# Mutating a minibinder against a DUF3553 domain-containing protein

The starting design was a helical minibinder of 70 residues, seated against a strand edge of its target, a DUF3553 domain-containing protein from Acidobacteriota. All structures and outcomes here were computed, not measured, so every ranking is a prediction about binding.

Target sequence: MRLYAKGDRVTQPNYGPGTVTDANVRHTVIDFDQHGLRTFVTSLVVLEPTDEPAPPPRSKAAKRGKRATPKSSGQPLAGARD

Starting binder: SSPVIRKFMELLSPRLRRRFLRIYRYYKRRGGRRKARLARRIARRLIRDIRRNGDVEGAVRTFHREIANN

Here is the predicted structure of the unmutated complex.
């Protein structure tokens, strides 16, 4: 059994790359780049580390459900992370 | 509740367990024995799926879709 830490970049066969947001011996929570938050049984989930960088943080308005997604990733703007 | 439903809930995080119970109770109340049997059939399959891939979030979402649509 491998326990990942908050912030680890991982990939999963069905969901692709994501960032671990919480983990314990029972459950691992991952914020997938393309699928959002998903919870797995830690002892059963198949994950591999990945070097794929995290996308820019989603805007606070987008978490209300349905903002047009920013497609461009070339904005090294300080406000893009908040 | 049934042994299968209990076994399924034991795999879930506290948050997912609460969500599942809300869904399960809603459809059991409305559909009686038919929905109760359907819930057990779906849960049996989802336990096997979780054992393959660990995906409890996907399992609860699938349960909701299938219990609502059948």

The binder's Gly54, Val56 and Glu57, where a loop enters helix 4, paired their backbones with the target strand at Thr39 and Val41. Between them, Asp55 lay against the target's Tyr15 and Phe40. In a second patch, the end of helix 1 and the following loop met target Arg26 and His27, while helix 2 reached Thr39.

Each mutant was made from, and compared with, the baseline, meaning the best design up to that point.

## 1. Asp55 to Tyr

The binder's loop residue Asp55 hydrogen-bonded to target Tyr15 and rested against both that ring and Phe40. With tyrosine there, the mutant scored far below the starting design. No reliable binding mode emerged, perhaps because a bulky ring could not fit where the small carboxylate had been.

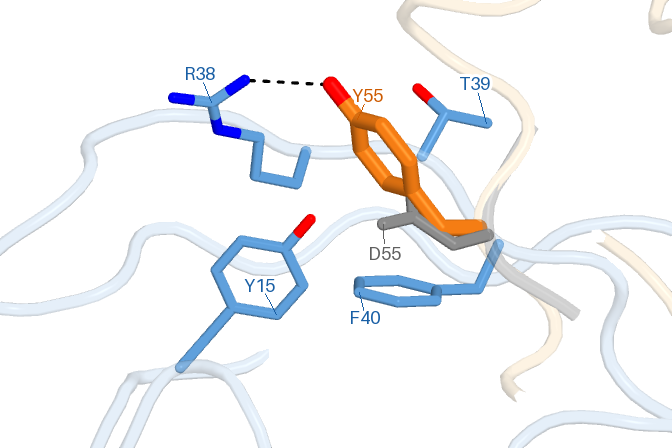
Asp55 to Tyr, with the old side chain in gray, the new one in orange, and target Tyr15, Arg38, Thr39 and Phe40 in blue. Only one of the repeated predictions is pictured each time, with dashes for its possible hydrogen bonds; only those that persist from model to model count as bonds in the text.

## 2. Leu11 to Phe

Leu11, at the end of helix 1, engaged the target through a backbone hydrogen bond to His27. Phenylalanine ranked better and became part of the baseline. It kept that bond and added packing against target Val41 and Leu44, which suggests that the larger side chain reached a hydrophobic patch that leucine had left uncovered.

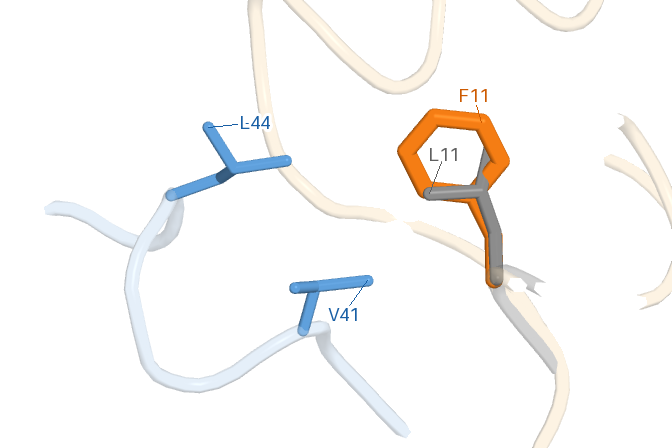
Leu11 to Phe beside target Val41 and Leu44, with the old binder laid onto the new pose.

## 3. Leu16 to Gln

From helix 2, Leu16 leaned on target Thr39. The glutamine mutant ranked far worse and could not be placed on the target with confidence. A polar amide was probably a poor substitute in a spot where leucine could shelter the threonine's methyl group.

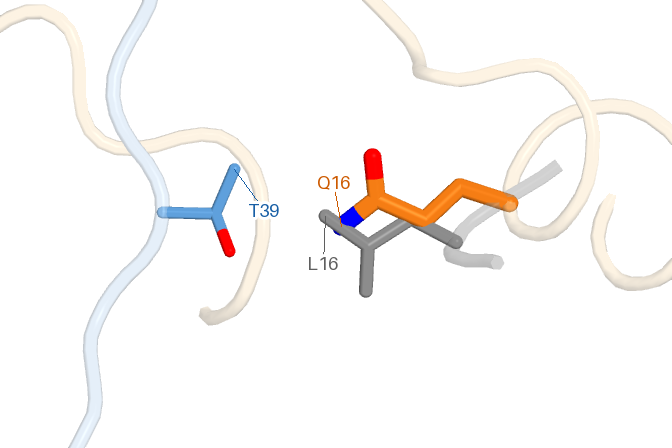
Leu16 to Gln next to target Thr39.

## 4. Asn53 to Trp, Gly54 to Lys, Arg61 to Trp

In the loop, Asn53 grazed target Phe40, Leu44 and Val45, and Gly54 paired with the backbone of target Val41. Arg61, on helix 4, sat near the similarly charged target Arg38. Together the mutations scored far below the baseline, leaving the pose uncertain. Glycine allows turns that other residues resist, so its loss is a suspect, but either tryptophan could also have crowded the site.

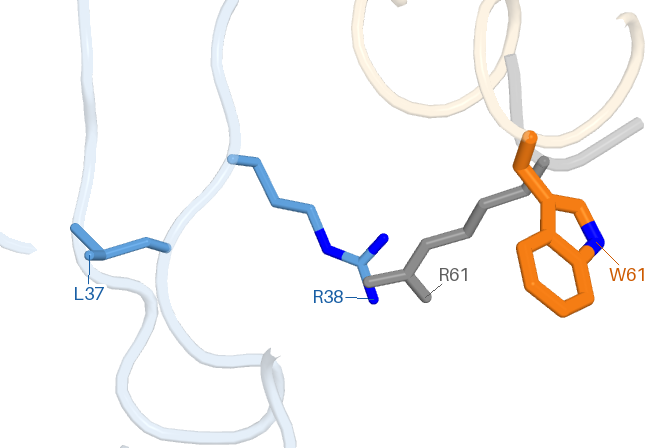
Arg61 to Trp near target Leu37 and Arg38.

## 5. Val56 to Met

Val56 began helix 4, bonding backbone to backbone with target Thr39 and nestling against Thr39 and Phe40. Methionine ranked far worse. The complex had no dependable arrangement, possibly because the longer side chain held apart backbones that compact valine let meet.

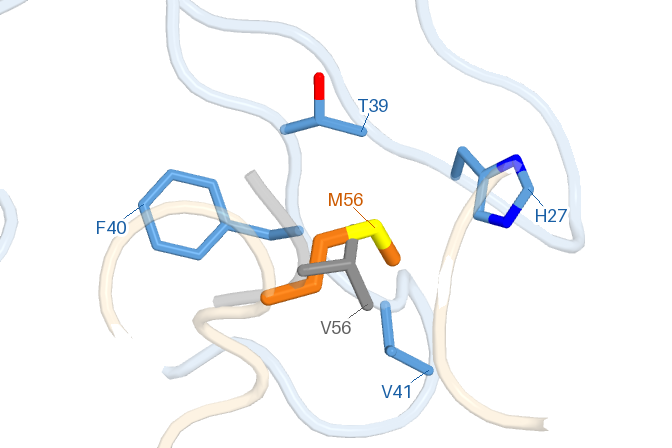
Val56 to Met among target His27, Thr39, Phe40 and Val41.

## 6. Glu10 to His, Asp55 to Glu, Glu57 to Asp

In the baseline, Glu10 of helix 1 only brushed target Arg26, while Asp55 met target Tyr15 and Phe40. Glu57 lay against target Arg38 and Thr39, hydrogen-bonding to the threonine's backbone and side chain. This combination scored below the baseline.

His10 made a backbone hydrogen bond to target Arg26, and Glu55 added a salt bridge to Arg38. However, Asp57 retained only the backbone pairing among its hydrogen bonds, and the binder's Ser13 and Leu16 lost their hold on target His27 and Thr39. The losses apparently outweighed the gains, though no single mutation can be blamed.

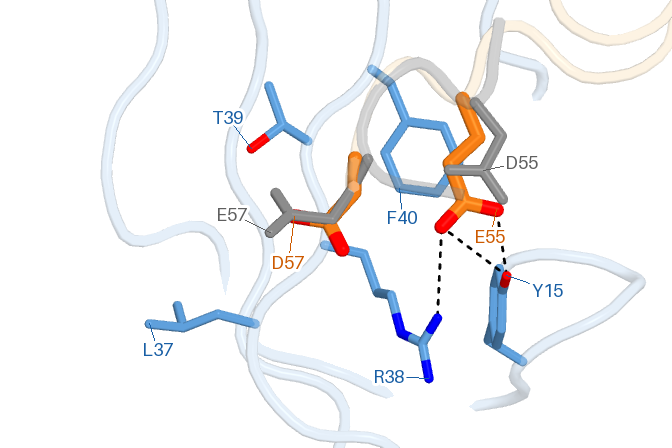
Glu57 to Asp and Asp55 to Glu, with target Tyr15, Arg38, Thr39 and Phe40.

## 7. Glu57 to Val

Here Glu57, with its hydrogen bonds to target Thr39, was changed alone. The result ranked far worse, and no convincing pose was found. Valine cannot make side-chain hydrogen bonds, and removing a negative charge near target Arg38 may have added to the cost.

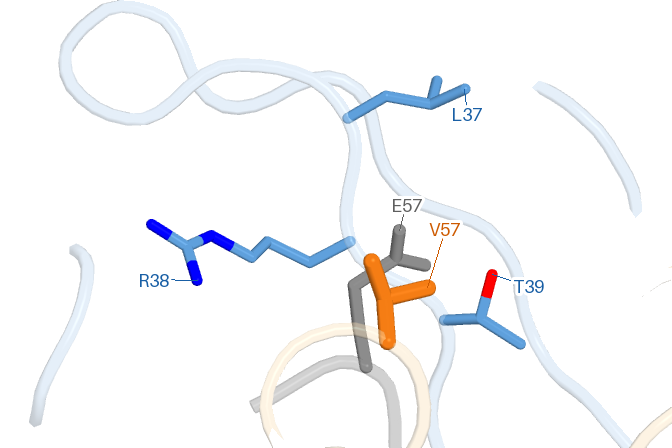
Glu57 to Val beside target Leu37, Arg38 and Thr39.

## 8. Ile50 to Glu

Ile50, in helix 3, made only glancing contact with target Val41 and Leu44. Glutamate scored far below the baseline. Placement on the target became unreliable, plausibly because a charge was unwelcome beside that hydrophobic patch, or because isoleucine had supported the binder's own fold.

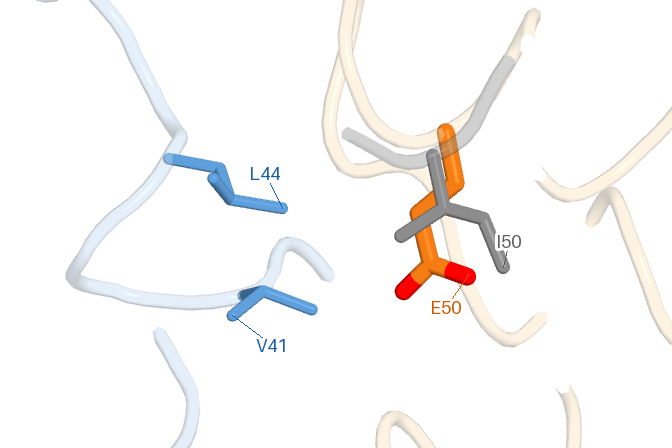
Ile50 to Glu near target Val41 and Leu44.

## 9. Leu12 to Ser, Arg51 to Met, Glu57 to Gly

Leu12, in the first loop, skimmed target His27, and Arg51 of helix 3 skimmed target Leu44. Glu57 held target Thr39. The triple mutant ranked far worse, with no trustworthy pose. Glycine would have removed the side-chain bonds at position 57 and might have loosened helix 4, but the other mutations may have contributed.

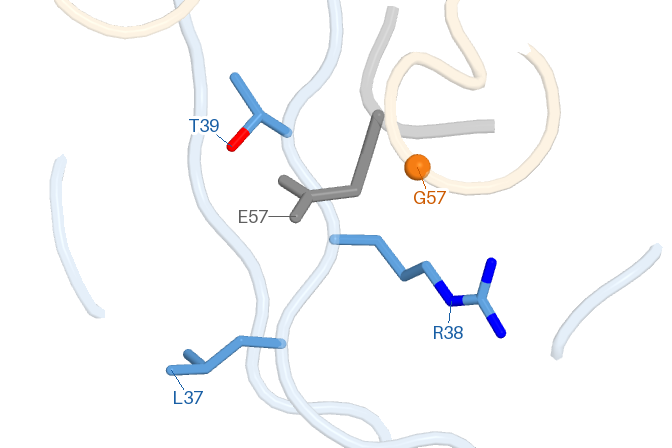
Glu57 to Gly by target Leu37, Arg38 and Thr39, with the mutant laid onto the earlier pose.

## 10. Leu12 to Gln, Ser13 to Thr, Arg51 to Tyr

The loop residue Ser13 sat against target His27 and made a backbone hydrogen bond to it, whereas Leu12 and Arg51 lay at the fringes of target His27 and Leu44. Replacing all three scored far below the baseline. The binding mode was unresolved, and a distorted first loop is one possible cause.

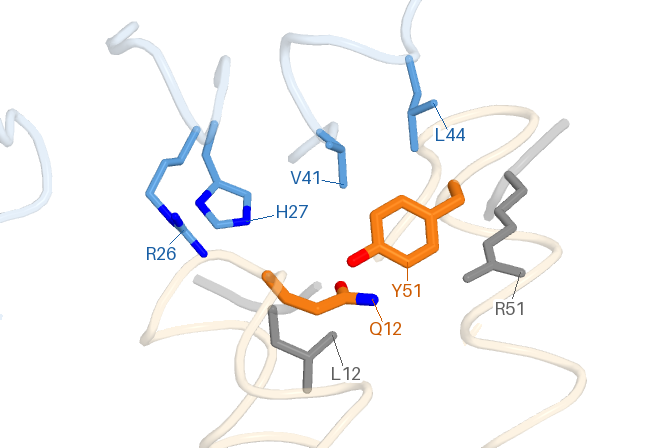
Arg51 to Tyr and Leu12 to Gln, laid onto the earlier pose, with target Arg26, His27, Val41 and Leu44.

## 11. Arg18 to Thr, Glu57 to Leu, Arg61 to Tyr

Arg18 of helix 2 had no lasting target contact, Glu57 bonded to target Thr39, and Arg61 lay near target Arg38. This mutant ranked far worse.

The binder shifted. Leu57 kept the backbone pairing and packing with Thr39 but lost the side-chain bonds and the Arg38 contact. Tyr61 met target Leu77 and Ala80, and Asp55 no longer rested on target Tyr15. The new hydrophobic contacts seemingly could not make up for disturbing the original site.

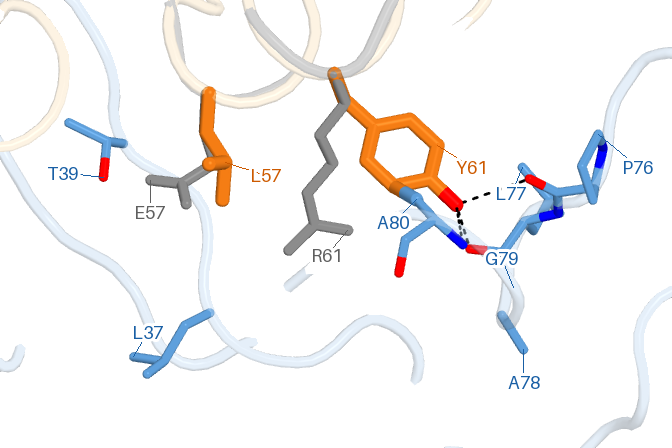
Glu57 to Leu and Arg61 to Tyr with target Leu37, Thr39, Leu77 and Ala80, the old binder laid onto the new pose.

## 12. Arg61 to Thr

Arg61 placed a positive charge close to the target's Arg38. Threonine scored about level with the baseline and was not kept. It made no persistent target contact, so the apparent repulsion had probably cost little.

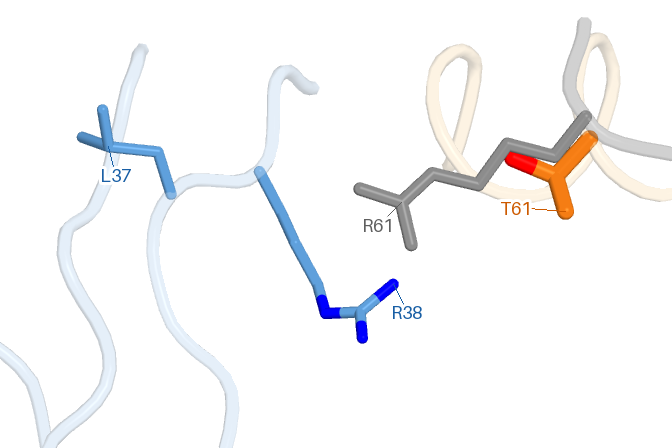
Arg61 to Thr near target Leu37 and Arg38.

## 13. Ile50 to Phe

Ile50, at the margin of target Val41 and Leu44, was now exchanged for a larger hydrophobic residue. Phenylalanine ranked far worse and gave no credible pose. Taken with the glutamate result, this suggests that the position needed isoleucine's size and shape as well as its nonpolar character.

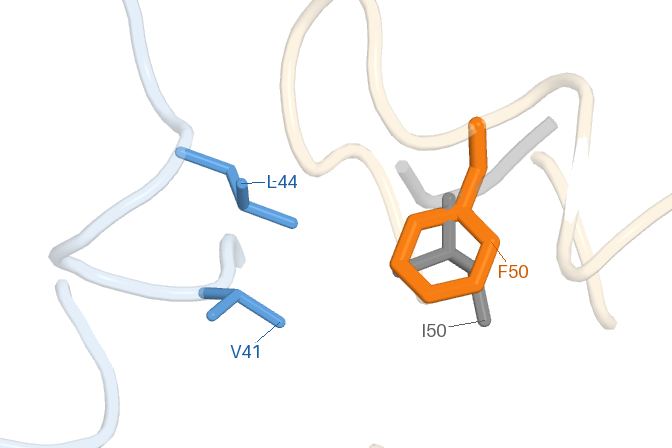
Ile50 to Phe beside target Val41 and Leu44.

## 14. Ser13 to Leu

Ser13 lay directly against target His27, with a backbone hydrogen bond to it. The leucine mutant scored far below the baseline. Its position on the target was ill-defined, most likely because this close approach left little room for a larger side chain.

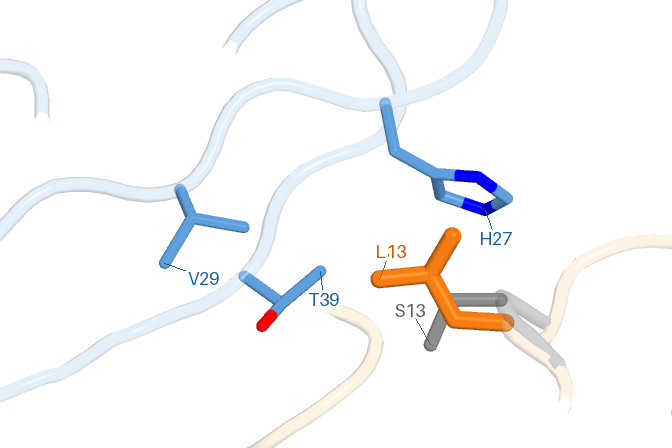
Ser13 to Leu with target His27, Val29 and Thr39.

## 15. Phe11 to Leu, Ser13 to Thr, Arg33 to Glu

Phe11 covered target Val41 and Leu44, Ser13 engaged target His27, and Arg33 of helix 3 had no regular partner on the target. The combination ranked far worse. Leu11 gave up the hydrophobic packing, and Thr13 still touched His27 but lost the hydrogen bond. The second mutant had already favored phenylalanine over leucine, so the reversal probably explains part of the drop.

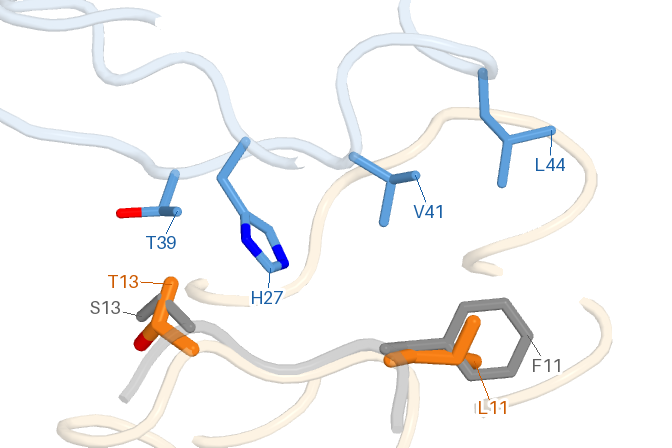
Phe11 to Leu and Ser13 to Thr, with target His27, Thr39, Val41 and Leu44.

## 16. Arg33 to Glu, Asp49 to Tyr, Glu57 to Asp

Neither Arg33 nor Asp49, both in helix 3, contacted the target consistently, while Glu57 engaged target Arg38 and Thr39. The mutant scored above the baseline, and all three mutations were carried forward alongside Phe11.

Asp57 preserved the packing and both hydrogen bonds to the Thr39 backbone, though not the bond to its side chain. Tyr49 lightly touched target Tyr15, Glu33 remained uninvolved, and the binder's Arg61 now rested against target Arg38. These modest changes do not clearly explain the gain. Asp57 had also appeared in the lower-ranked sixth mutant, so the accompanying mutations evidently mattered.

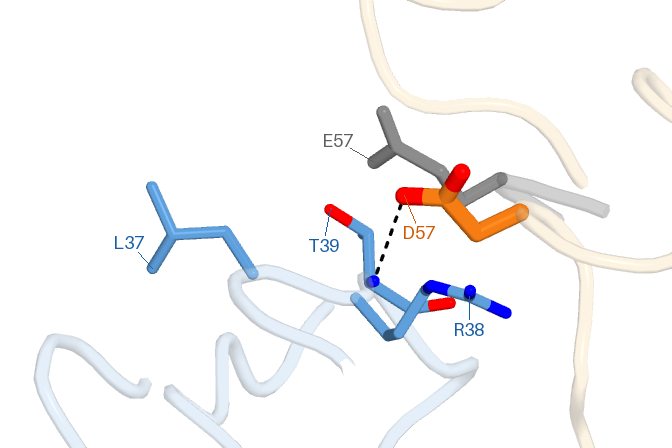
Glu57 to Asp beside target Leu37, Arg38 and Thr39.

## 17. Phe11 to Leu, Ser13 to Thr, Tyr49 to Phe

In the new baseline, Phe11 still covered target Val41 and Leu44, Ser13 met target His27, and Tyr49 grazed target Tyr15. Changing them together ranked far worse.

Leu11 again lost the packing and Thr13 the hydrogen bond, while Phe49 made no stable contact. Asp57 gained a bond to target Thr39, and the binder's Arg17 no longer sat near target Arg26, but Glu10 lost its bond to that arginine. The resemblance to the fifteenth mutant points toward their two shared mutations.

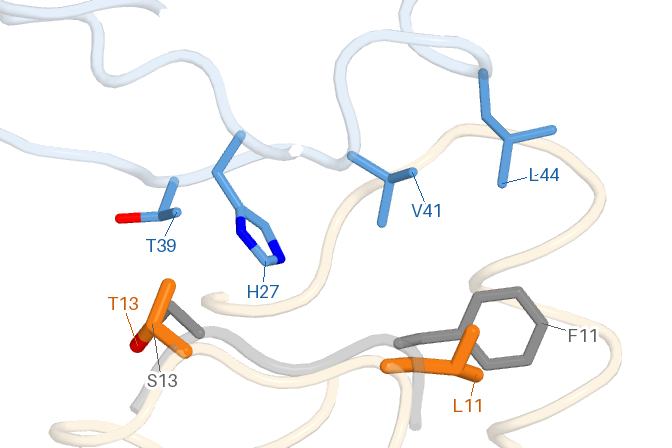
Phe11 to Leu and Ser13 to Thr near target His27, Thr39, Val41 and Leu44.

## 18. Leu12 to His

Leu12 had only marginal contact with target His27. Histidine scored far below the baseline, without a well-defined pose. So slight a contact hardly explains this, and leucine may instead have braced the loop between helices 1 and 2. That would also fit the earlier combinations containing serine or glutamine here.

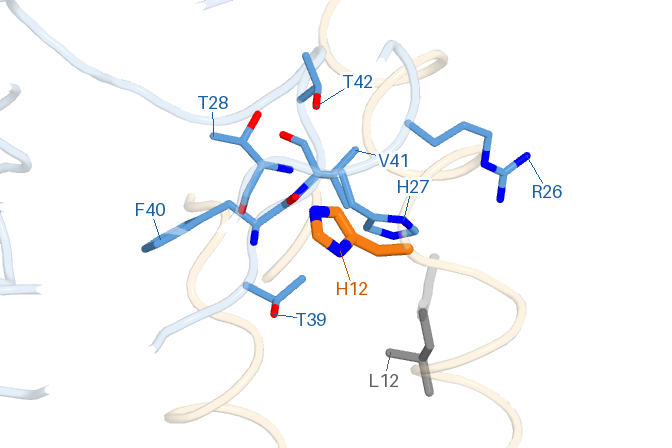
Leu12 to His, laid onto the earlier pose, with target Arg26 through Thr28 and Thr39 through Thr42.

## 19. Arg52 to Leu

Arg52, at the end of helix 3, just reached target Leu44 and Val46. Leucine ranked about the same as the baseline and was not adopted. It made the same faint contacts, suggesting a position too peripheral for added hydrophobicity to help.

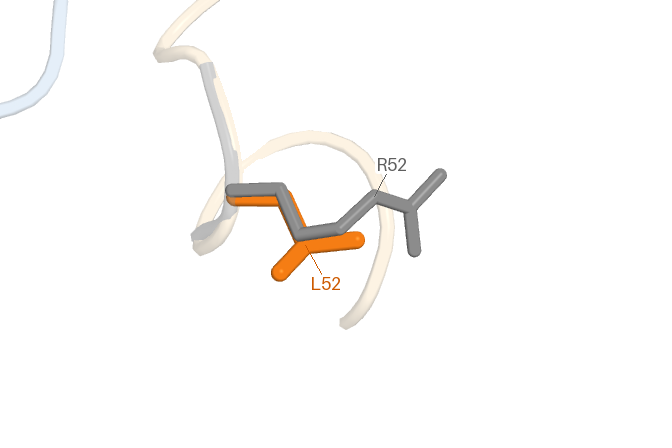
Arg52 to Leu, with no target residue close enough to be drawn.

## The best design and what this target wants

The sixteenth mutant was the best overall and ranked far better than the start. It carried Leu11 to Phe, Arg33 to Glu, Asp49 to Tyr and Glu57 to Asp, and its interface was predicted with confidence.

Final binder: SSPVIRKFMEFLSPRLRRRFLRIYRYYKRRGGERKARLARRIARRLIRYIRRNGDVDGAVRTFHREIANN

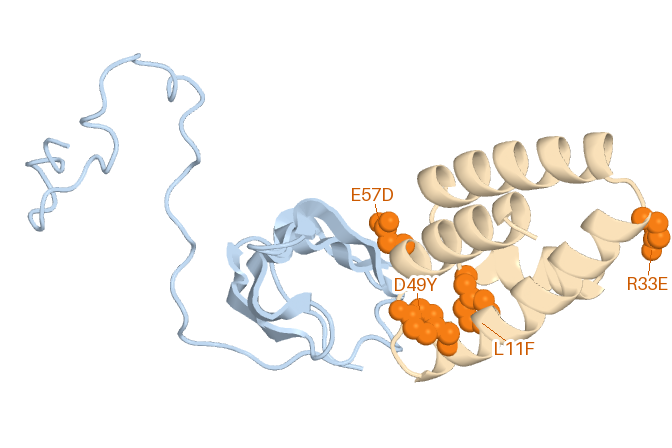
The final complex, with the target in pale blue, the binder in pale orange, and side chains that differ from the start as orange spheres.

The predictions favored a binder that paired its backbone with the target's Thr39 and Val41 through a closely fitting segment. That meant glycine at binder position 54, aspartate at 55 against target Tyr15 and Phe40, compact valine at 56, and an acidic residue at 57 beside target Arg38 and Thr39.

In the second patch, they favored a small serine at 13 against target His27, leucine at 16 over Thr39, and phenylalanine at 11 reaching Val41 and Leu44. That phenylalanine was the only gain traced to a single mutation.

The changes to avoid, by these predictions, were added bulk at 13, 55 or 56, a polar residue at 16, and loss of the acid at 57. The binder's Leu12 and Ile50 were also best left alone despite their light contact with the target, whereas Arg52 and Arg61 each accepted a replacement with little effect.